# Side-chain changes in a minibinder against a MazG-like protein

The target is the NTP pyrophosphohydrolase MazG-like domain-containing protein from Thermococci.

Target sequence: MGGYWTPAQMLTALVEEVGELADVILSFEGVKGEKDYNKLKEEVGDVLFALICIANYFQINIEDALRETIAKYSRRDL

Starting minibinder sequence: ESSVKRRLKKMTRAQQEAQLAIAIGLIRVLKEERAMALADPNPEPPGGMLTREEYIALLTIIIDALELIKQDAEEVLAQ

Predicted structure:
């Protein structure tokens, strides 16, 4: 549990959290049980945190990266 | 105790401050985008993309999750 995380360990953690998110999304598609928005929010947060850790390790400016991606999909940058 | 808070507690104070700063920056960018989407009375539907309402809902989920990360980082830094 303690110690530094390697990039491979951080990627593994991200993949695990994406799996958890997928499970929650499948529950929202309504086989049974109630929609649990707090659980969805929690899993989205876990995925985001894992990504932030990876980006921070590689010194990526996530804010700039997100702005560029948003601009790309909204066709605002030509 | 959330897994984010447990992970933050294992970081140095400088790393904790960086996580807080990143969360704040991401929240700001997404809130700006949501405000732009809300102000557009006739959003252009891209082929196969989300409706305006779905896009705003998606941004809101992401913002809410980042606010929790921000709160956890603030609590850890405050001791």
């Amino acid at each position: 549990m303690g110690g530094y995380w390697t990039p491979a360990q951080m990627l593994t953690a991200l993949v695990e959290e994406v799996g958890e998110l997928a499970d929650v999304i499948l529950s929202f598609e309504g086989v049974k049980g109630e929609k649990d928005y707090n659980k969805l929010k929690e899993e989205v947060g876990d995925v985001l945190f894992a990504l932030i850790c990876i980006a921070n390790y590689f010194q990526i400016n996530i804010e700039d990266a997100l702005r560029e991606t948003i601009a790309k999909y909204s066709r605002r940058d030509l | 105790e959330s897994s984010v808070k447990r992970r933050l507690k294992k970081m140095t104070r400088a790393q904790q401050e960086a996580q807080l700063a990143i969360a704040i920056g991401l929240i700001r960018v997404l809130k700006e985008e949501r405000a732009m989407a809300l102000a557009d009375p006739n959003p252009e539907p891209p082929g196969g993309m989300l409706t305006r309402e779905e896009y705003i809902a998606l941004l809101t989920i992401i913002i809410d999750a980042l606010e929790l990360i921000k709160q956890d980082a603030e609590e850890v830094l405050a001791q």

All the structures and binding effects described here are computed predictions, and none comes from a laboratory measurement.

## Ile61→Leu

We begin in the binder's third helix with Ile61→Leu, and predicted affinity rises sharply. The starting design cannot be placed reliably on the target, whereas Leu61 nestles among the target's Tyr37, Leu40, Lys41 and Val44. Leucine branches farther from the backbone than isoleucine, which may suit both the helix and this patch. This variant becomes the running best.

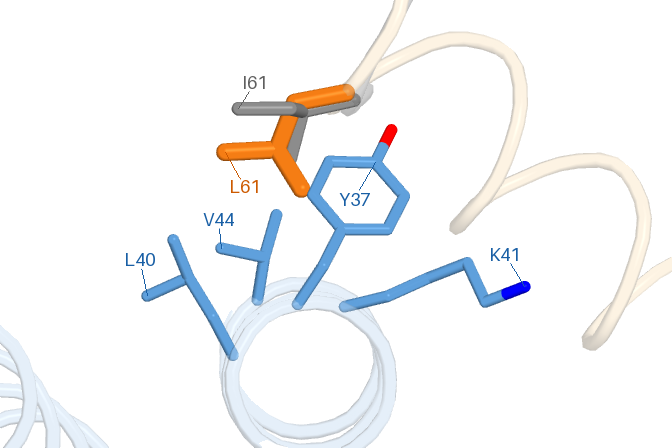
Ile61→Leu beside target Tyr37, Leu40, Lys41 and Val44, with the old side chain gray, the new one orange and target residues blue. In every panel, a dashed line is a polar contact in that particular model; the discussion ignores those that don't recur across predictions.

## Val4→Phe

In the first helix, Val4→Phe is expected to hurt. Valine rests against the target's Phe49, and phenylalanine also reaches its Gly45 and Asp46. Elsewhere, the binder's second helix gains contacts with target Asn56, while binder Gln19 leaves Phe49. Perhaps the ring shifts the binder into a poorer overall fit. We keep valine.

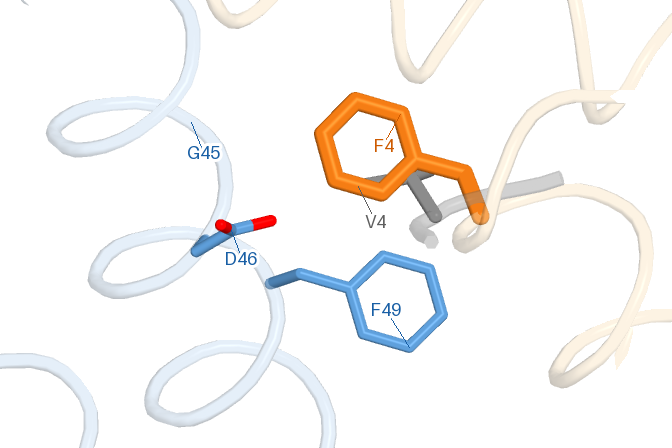
Val4→Phe with target Gly45, Asp46 and Phe49.

## Val29→Tyr

The calculation strongly disfavors Val29→Tyr, in the second helix. Valine fits against the target's Glu63, Leu66 and Arg67; with tyrosine, the binder has no dependable placement. The likely reason is too little room for a long aromatic side chain, and valine stays.

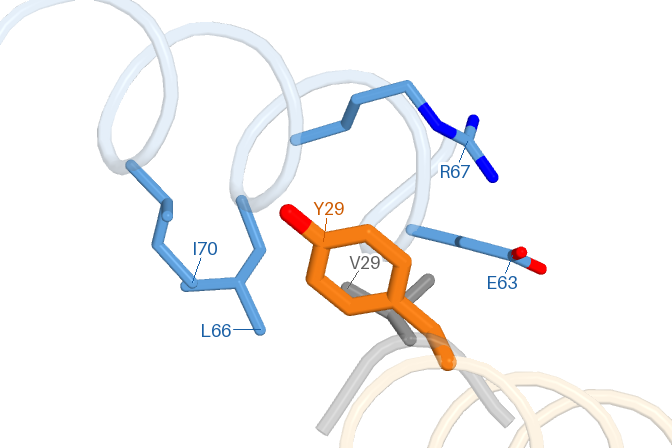
Val29→Tyr with target Glu63, Leu66, Arg67 and Ile70.

## Glu44→Ile

The loop mutation Glu44→Ile leaves predicted affinity about level. Glutamate only grazes the target's Arg75, and isoleucine finds no lasting partner, so there seems little to lose or gain. The running best is unchanged.

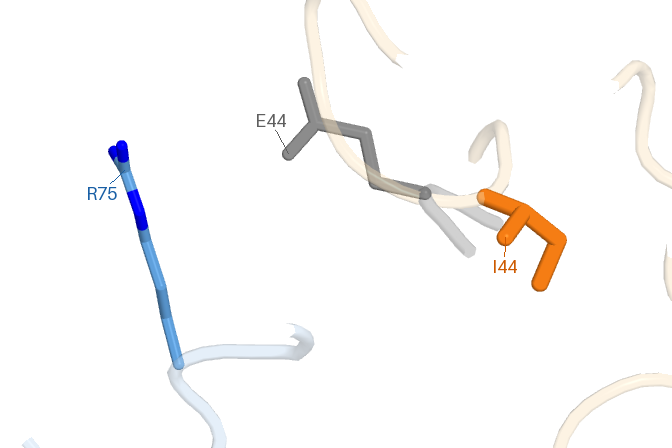
Glu44→Ile with target Arg75.

## Leu26→Phe

Back in the second helix, Leu26→Phe is predicted to be severely damaging. Leucine lies against a hydrophobic cluster of target Ile52, Ile62 and Leu66. Phenylalanine is hydrophobic too, yet no reliable complex emerges, suggesting that its broad, rigid ring does not fit. We retain leucine.

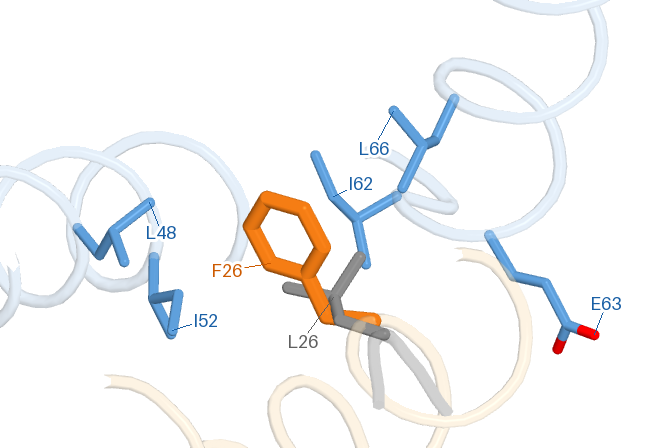
Leu26→Phe with target Leu48, Ile52, Ile62, Glu63 and Leu66.

## Leu68→Asp

With Leu68→Asp, in the third helix, predicted affinity rises. Leucine leans against the target's Lys41, whereas aspartate forms a salt bridge with it. Lysine offers both a hydrocarbon stem and a positive tip, and from this position pairing with the charge appears more useful. Asp68 joins Leu61 in the running best.

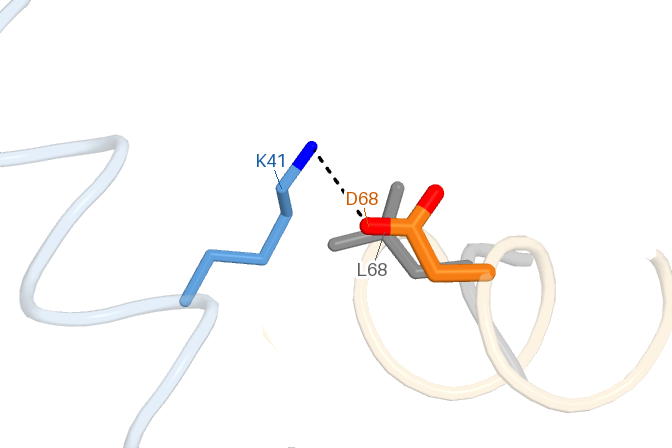
Leu68→Asp with target Lys41.

## Ile62→Gln

Ile62→Gln, on the same helix, is predicted to be tolerated, without a clear gain. Isoleucine sits against the target's Leu48, while the polar glutamine merely brushes that residue and target Val44. This hydrophobic contact apparently contributes little. We stay with isoleucine.

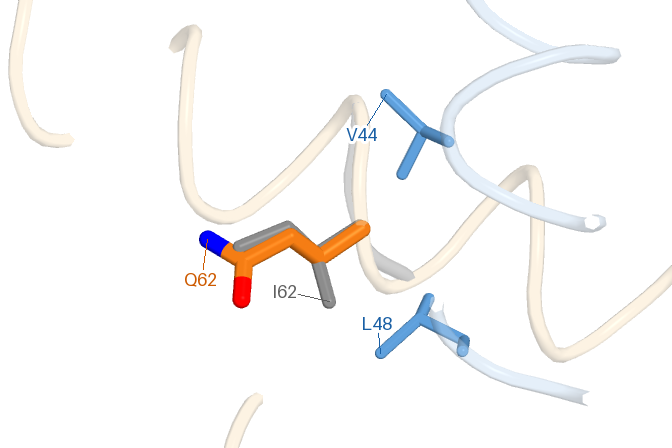
Ile62→Gln with target Val44 and Leu48.

## Ala18→Val

The calculation is indifferent to Ala18→Val in the second helix. Both side chains only skim the target's Asn56, so the extra methyl groups seem to find neither a pocket nor an obstacle. Alanine remains.

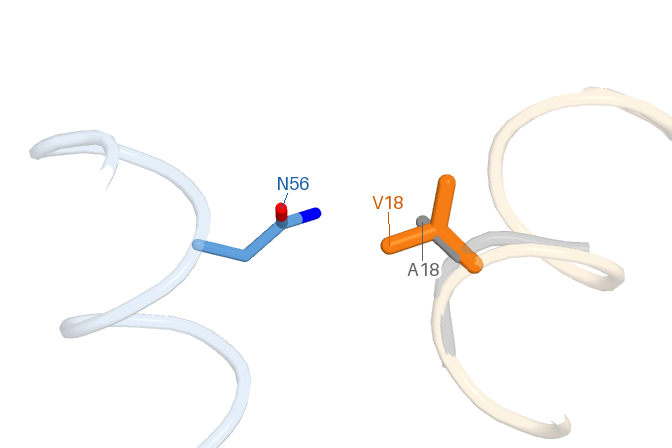
Ala18→Val with target Asn56.

## Asp64→Arg

Predicted affinity falls steeply with Asp64→Arg, in the third helix. Aspartate hydrogen-bonds to the target's Tyr37 and lies against its Lys41; arginine makes only glancing contact with either. Losing the hydrogen bond and bringing a positive charge near lysine could both contribute, and this trial cannot separate them. We keep aspartate.

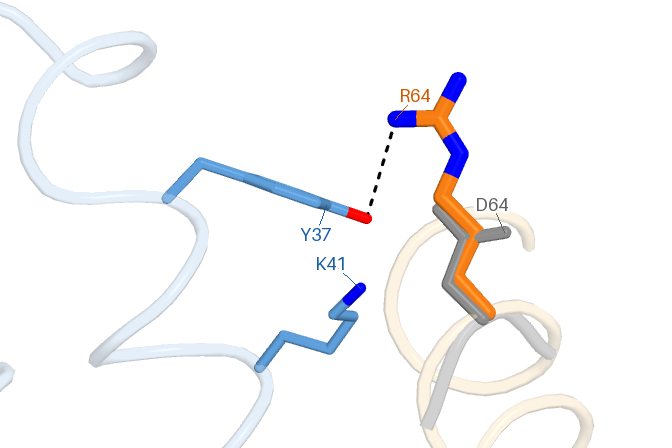
Asp64→Arg with target Tyr37 and Lys41.

## Pro43→Phe

Pro43→Phe, in a binder loop, is expected to help. Proline has no persistent contact with the target, but phenylalanine settles against target Arg76. Binder Gly47 also gains a backbone-to-backbone hydrogen bond with target Tyr73, while binder Glu33 loses touch with target Ile70. The benefit might come from the new side-chain contact or from freeing the loop of proline's constraint. Phe43 is carried forward.

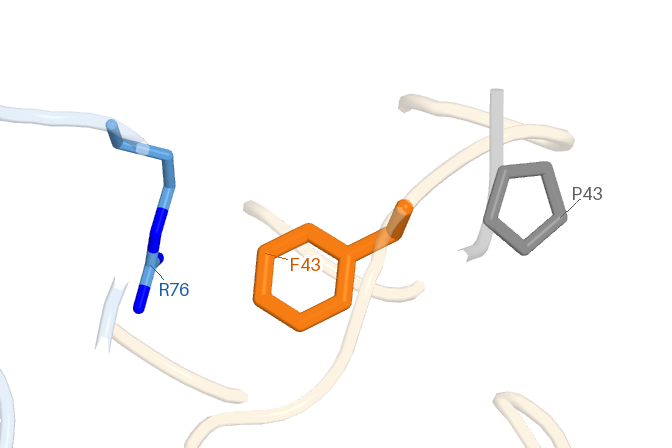
Pro43→Phe with target Arg76.

## Ile62→Leu

Returning to the third helix, Ile62→Leu makes little difference to predicted affinity. Isoleucine's contact with target Leu48 gives way to faint contacts with target Val44 and Leu48, just as with glutamine. Since polar and hydrophobic replacements fare alike, the position looks permissive. The running best keeps isoleucine.

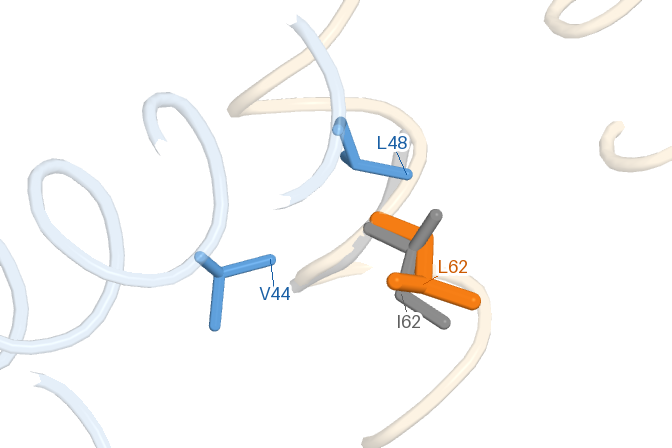
Ile62→Leu with target Val44 and Leu48.

## Ile22→Ser

In the second helix, Ile22→Ser is predicted to be advantageous. Isoleucine touches the target's Ile52, Asn56 and Ile62; serine keeps the Ile52 contact and hydrogen-bonds to Asn56. The backbone of binder Ala18 now bonds to Asn56 as well, and binder Gln19 gains a hydrogen bond to target Tyr4 and contact with target Phe49. A close approach of like charges, binder Arg28 and target Arg67, also disappears.

Either the hydroxyl or the smaller size, which may let the helix settle better, could be responsible. Ser22 enters the running best.

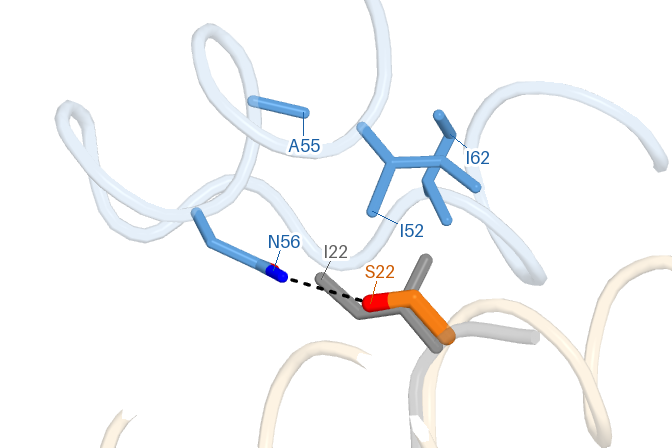
Ile22→Ser with target Ile52, Ala55, Asn56 and Ile62.

## Leu26→Val

One helical turn along, Leu26→Val is predicted to be roughly neutral. Of leucine's target partners, Ile52, Ile62 and Leu66, valine retains only Ile62. Binder contacts with target Tyr4 are lost, while binder Gln19 and Glu33 reach target Ile52 and Ile70, respectively. Set beside phenylalanine, this suggests the site forgives a smaller side chain more readily than a larger one. Leucine stays.

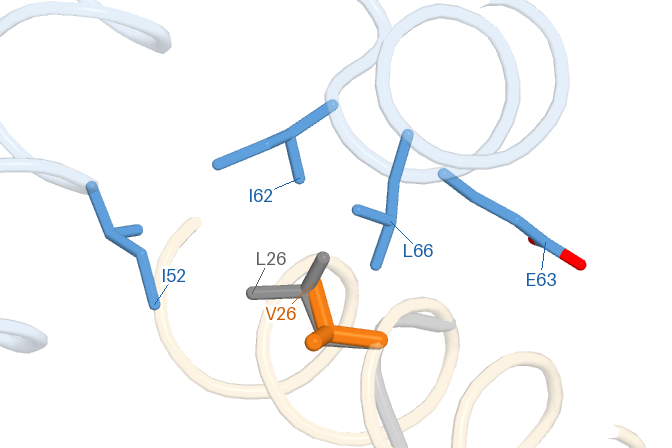
Leu26→Val with target Ile52, Ile62, Glu63 and Leu66.

## Phe43→Glu

Predicted affinity holds about steady with the loop mutation Phe43→Glu. Like phenylalanine, glutamate lies along target Arg76, and it adds a salt bridge. Binder Met36 also meets that arginine, while some contacts with target Tyr4 and Trp5 drop away. An aromatic ring therefore seems unnecessary: both residues reach Arg76, and both lack proline's constraint. We continue with phenylalanine.

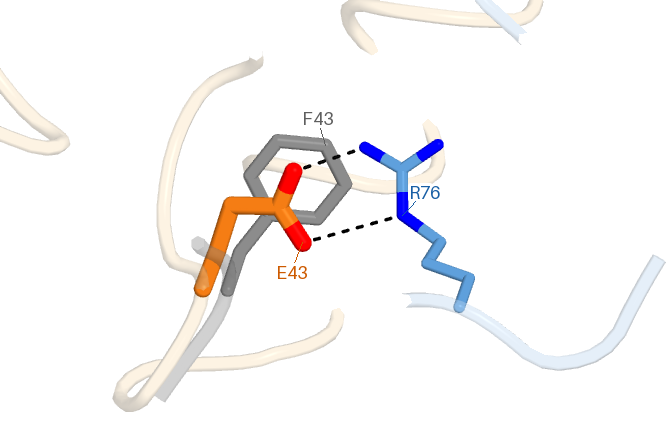
Phe43→Glu with target Arg76.

## Arg7→Lys

Arg7→Lys, in the first helix, is expected neither to help nor to hurt. Arginine lies against the target's Trp5 and Phe49. Lysine keeps Phe49 and forms a salt bridge with target Glu17, but the binder loses contacts with target Gly3, Tyr4 and Trp5. These changes may cancel out, and arginine remains.

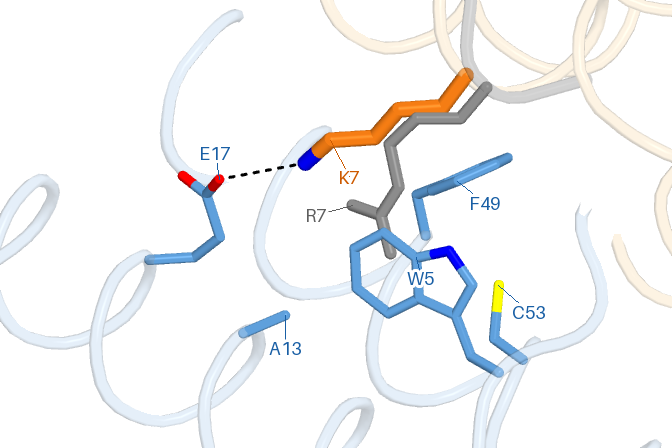
Arg7→Lys with target Trp5, Ala13, Glu17, Phe49 and Cys53.

## Ser22→Ala

Removing the second helix's new hydroxyl through Ser22→Ala leaves predicted affinity much the same. Alanine still touches target Ile52 but lacks serine's hydrogen bond to target Asn56. That points to small size as the likelier reason for serine's advantage over isoleucine. The running best retains serine.

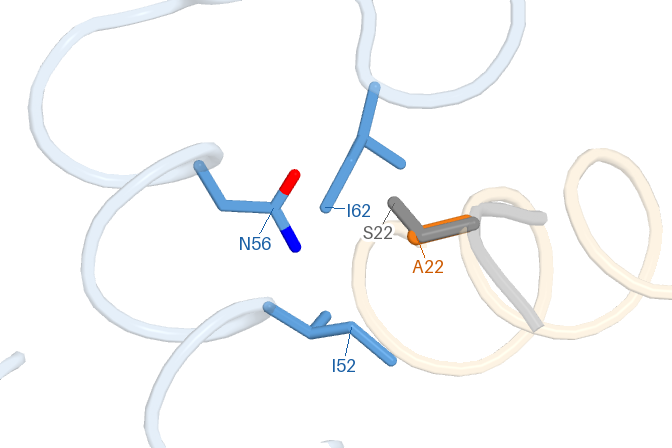
Ser22→Ala with target Ile52, Asn56 and Ile62.

## Gln19→Met

Gln19→Met, also in the second helix, is neither favored nor disfavored by the calculation. Glutamine hydrogen-bonds to the target's Tyr4 and Asn56 and touches its Phe49 and Cys53. Methionine gives up those bonds and lies against target Phe49 and Ile52, while other binder contacts with target Tyr4 and Trp5 fade. Hydrophobic contact may offset the losses. We keep glutamine.

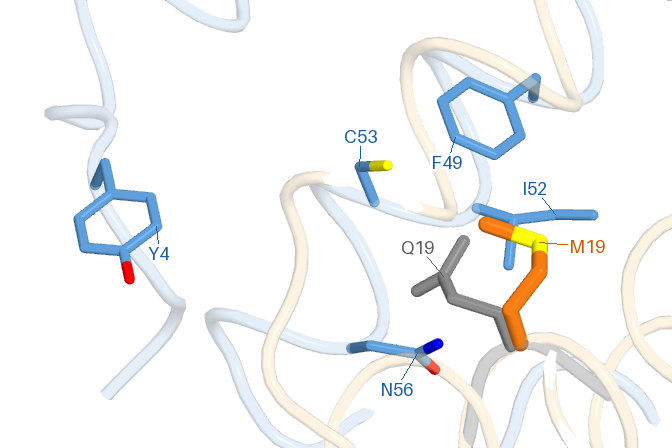
Gln19→Met with target Tyr4, Phe49, Ile52, Cys53 and Asn56.

## Ile22→Ser, Pro43→Phe, Ile61→Leu and Leu68→Asp together

The best design in this series carries these four mutations. Its predicted affinity is far above that of the start, and its interface is modelled with confidence.

Final sequence: ESSVKRRLKKMTRAQQEAQLASAIGLIRVLKEERAMALADPNFEPPGGMLTREEYIALLTLIIDALEDIKQDAEEVLAQ

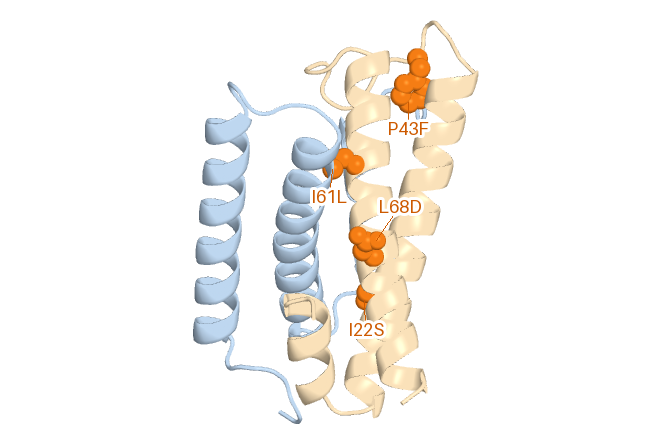
The whole final complex, with the target pale blue, the binder pale orange and side chains that differ from the start as orange spheres.

So what does this target want from a binder? Along the binder's third helix, the predictions favor leucine at 61, against target Tyr37, Leu40, Lys41 and Val44; even its isomer isoleucine fares far worse. They also favor aspartate at binder position 64, hydrogen-bonding to target Tyr37, and at 68, pairing with target Lys41.

On the binder's second helix, they favor modest size: serine or alanine at 22, leucine or valine at 26, and valine at 29, facing the target's surface from Ile52 to Arg67. On the first helix, they prefer valine at 4 beside target Phe49 and accept arginine or lysine at 7. In the loop, they favor a residue at 43 that reaches target Arg76, either phenylalanine or glutamate. Binder positions 18, 19, 44 and 62 accept the replacements tried without clear benefit.

The choices the predictions disfavor are aromatic rings at binder positions 26 and 29 and arginine at 64, all heavily, and to a lesser degree phenylalanine at 4, isoleucine at 22, proline at 43 and leucine at 68.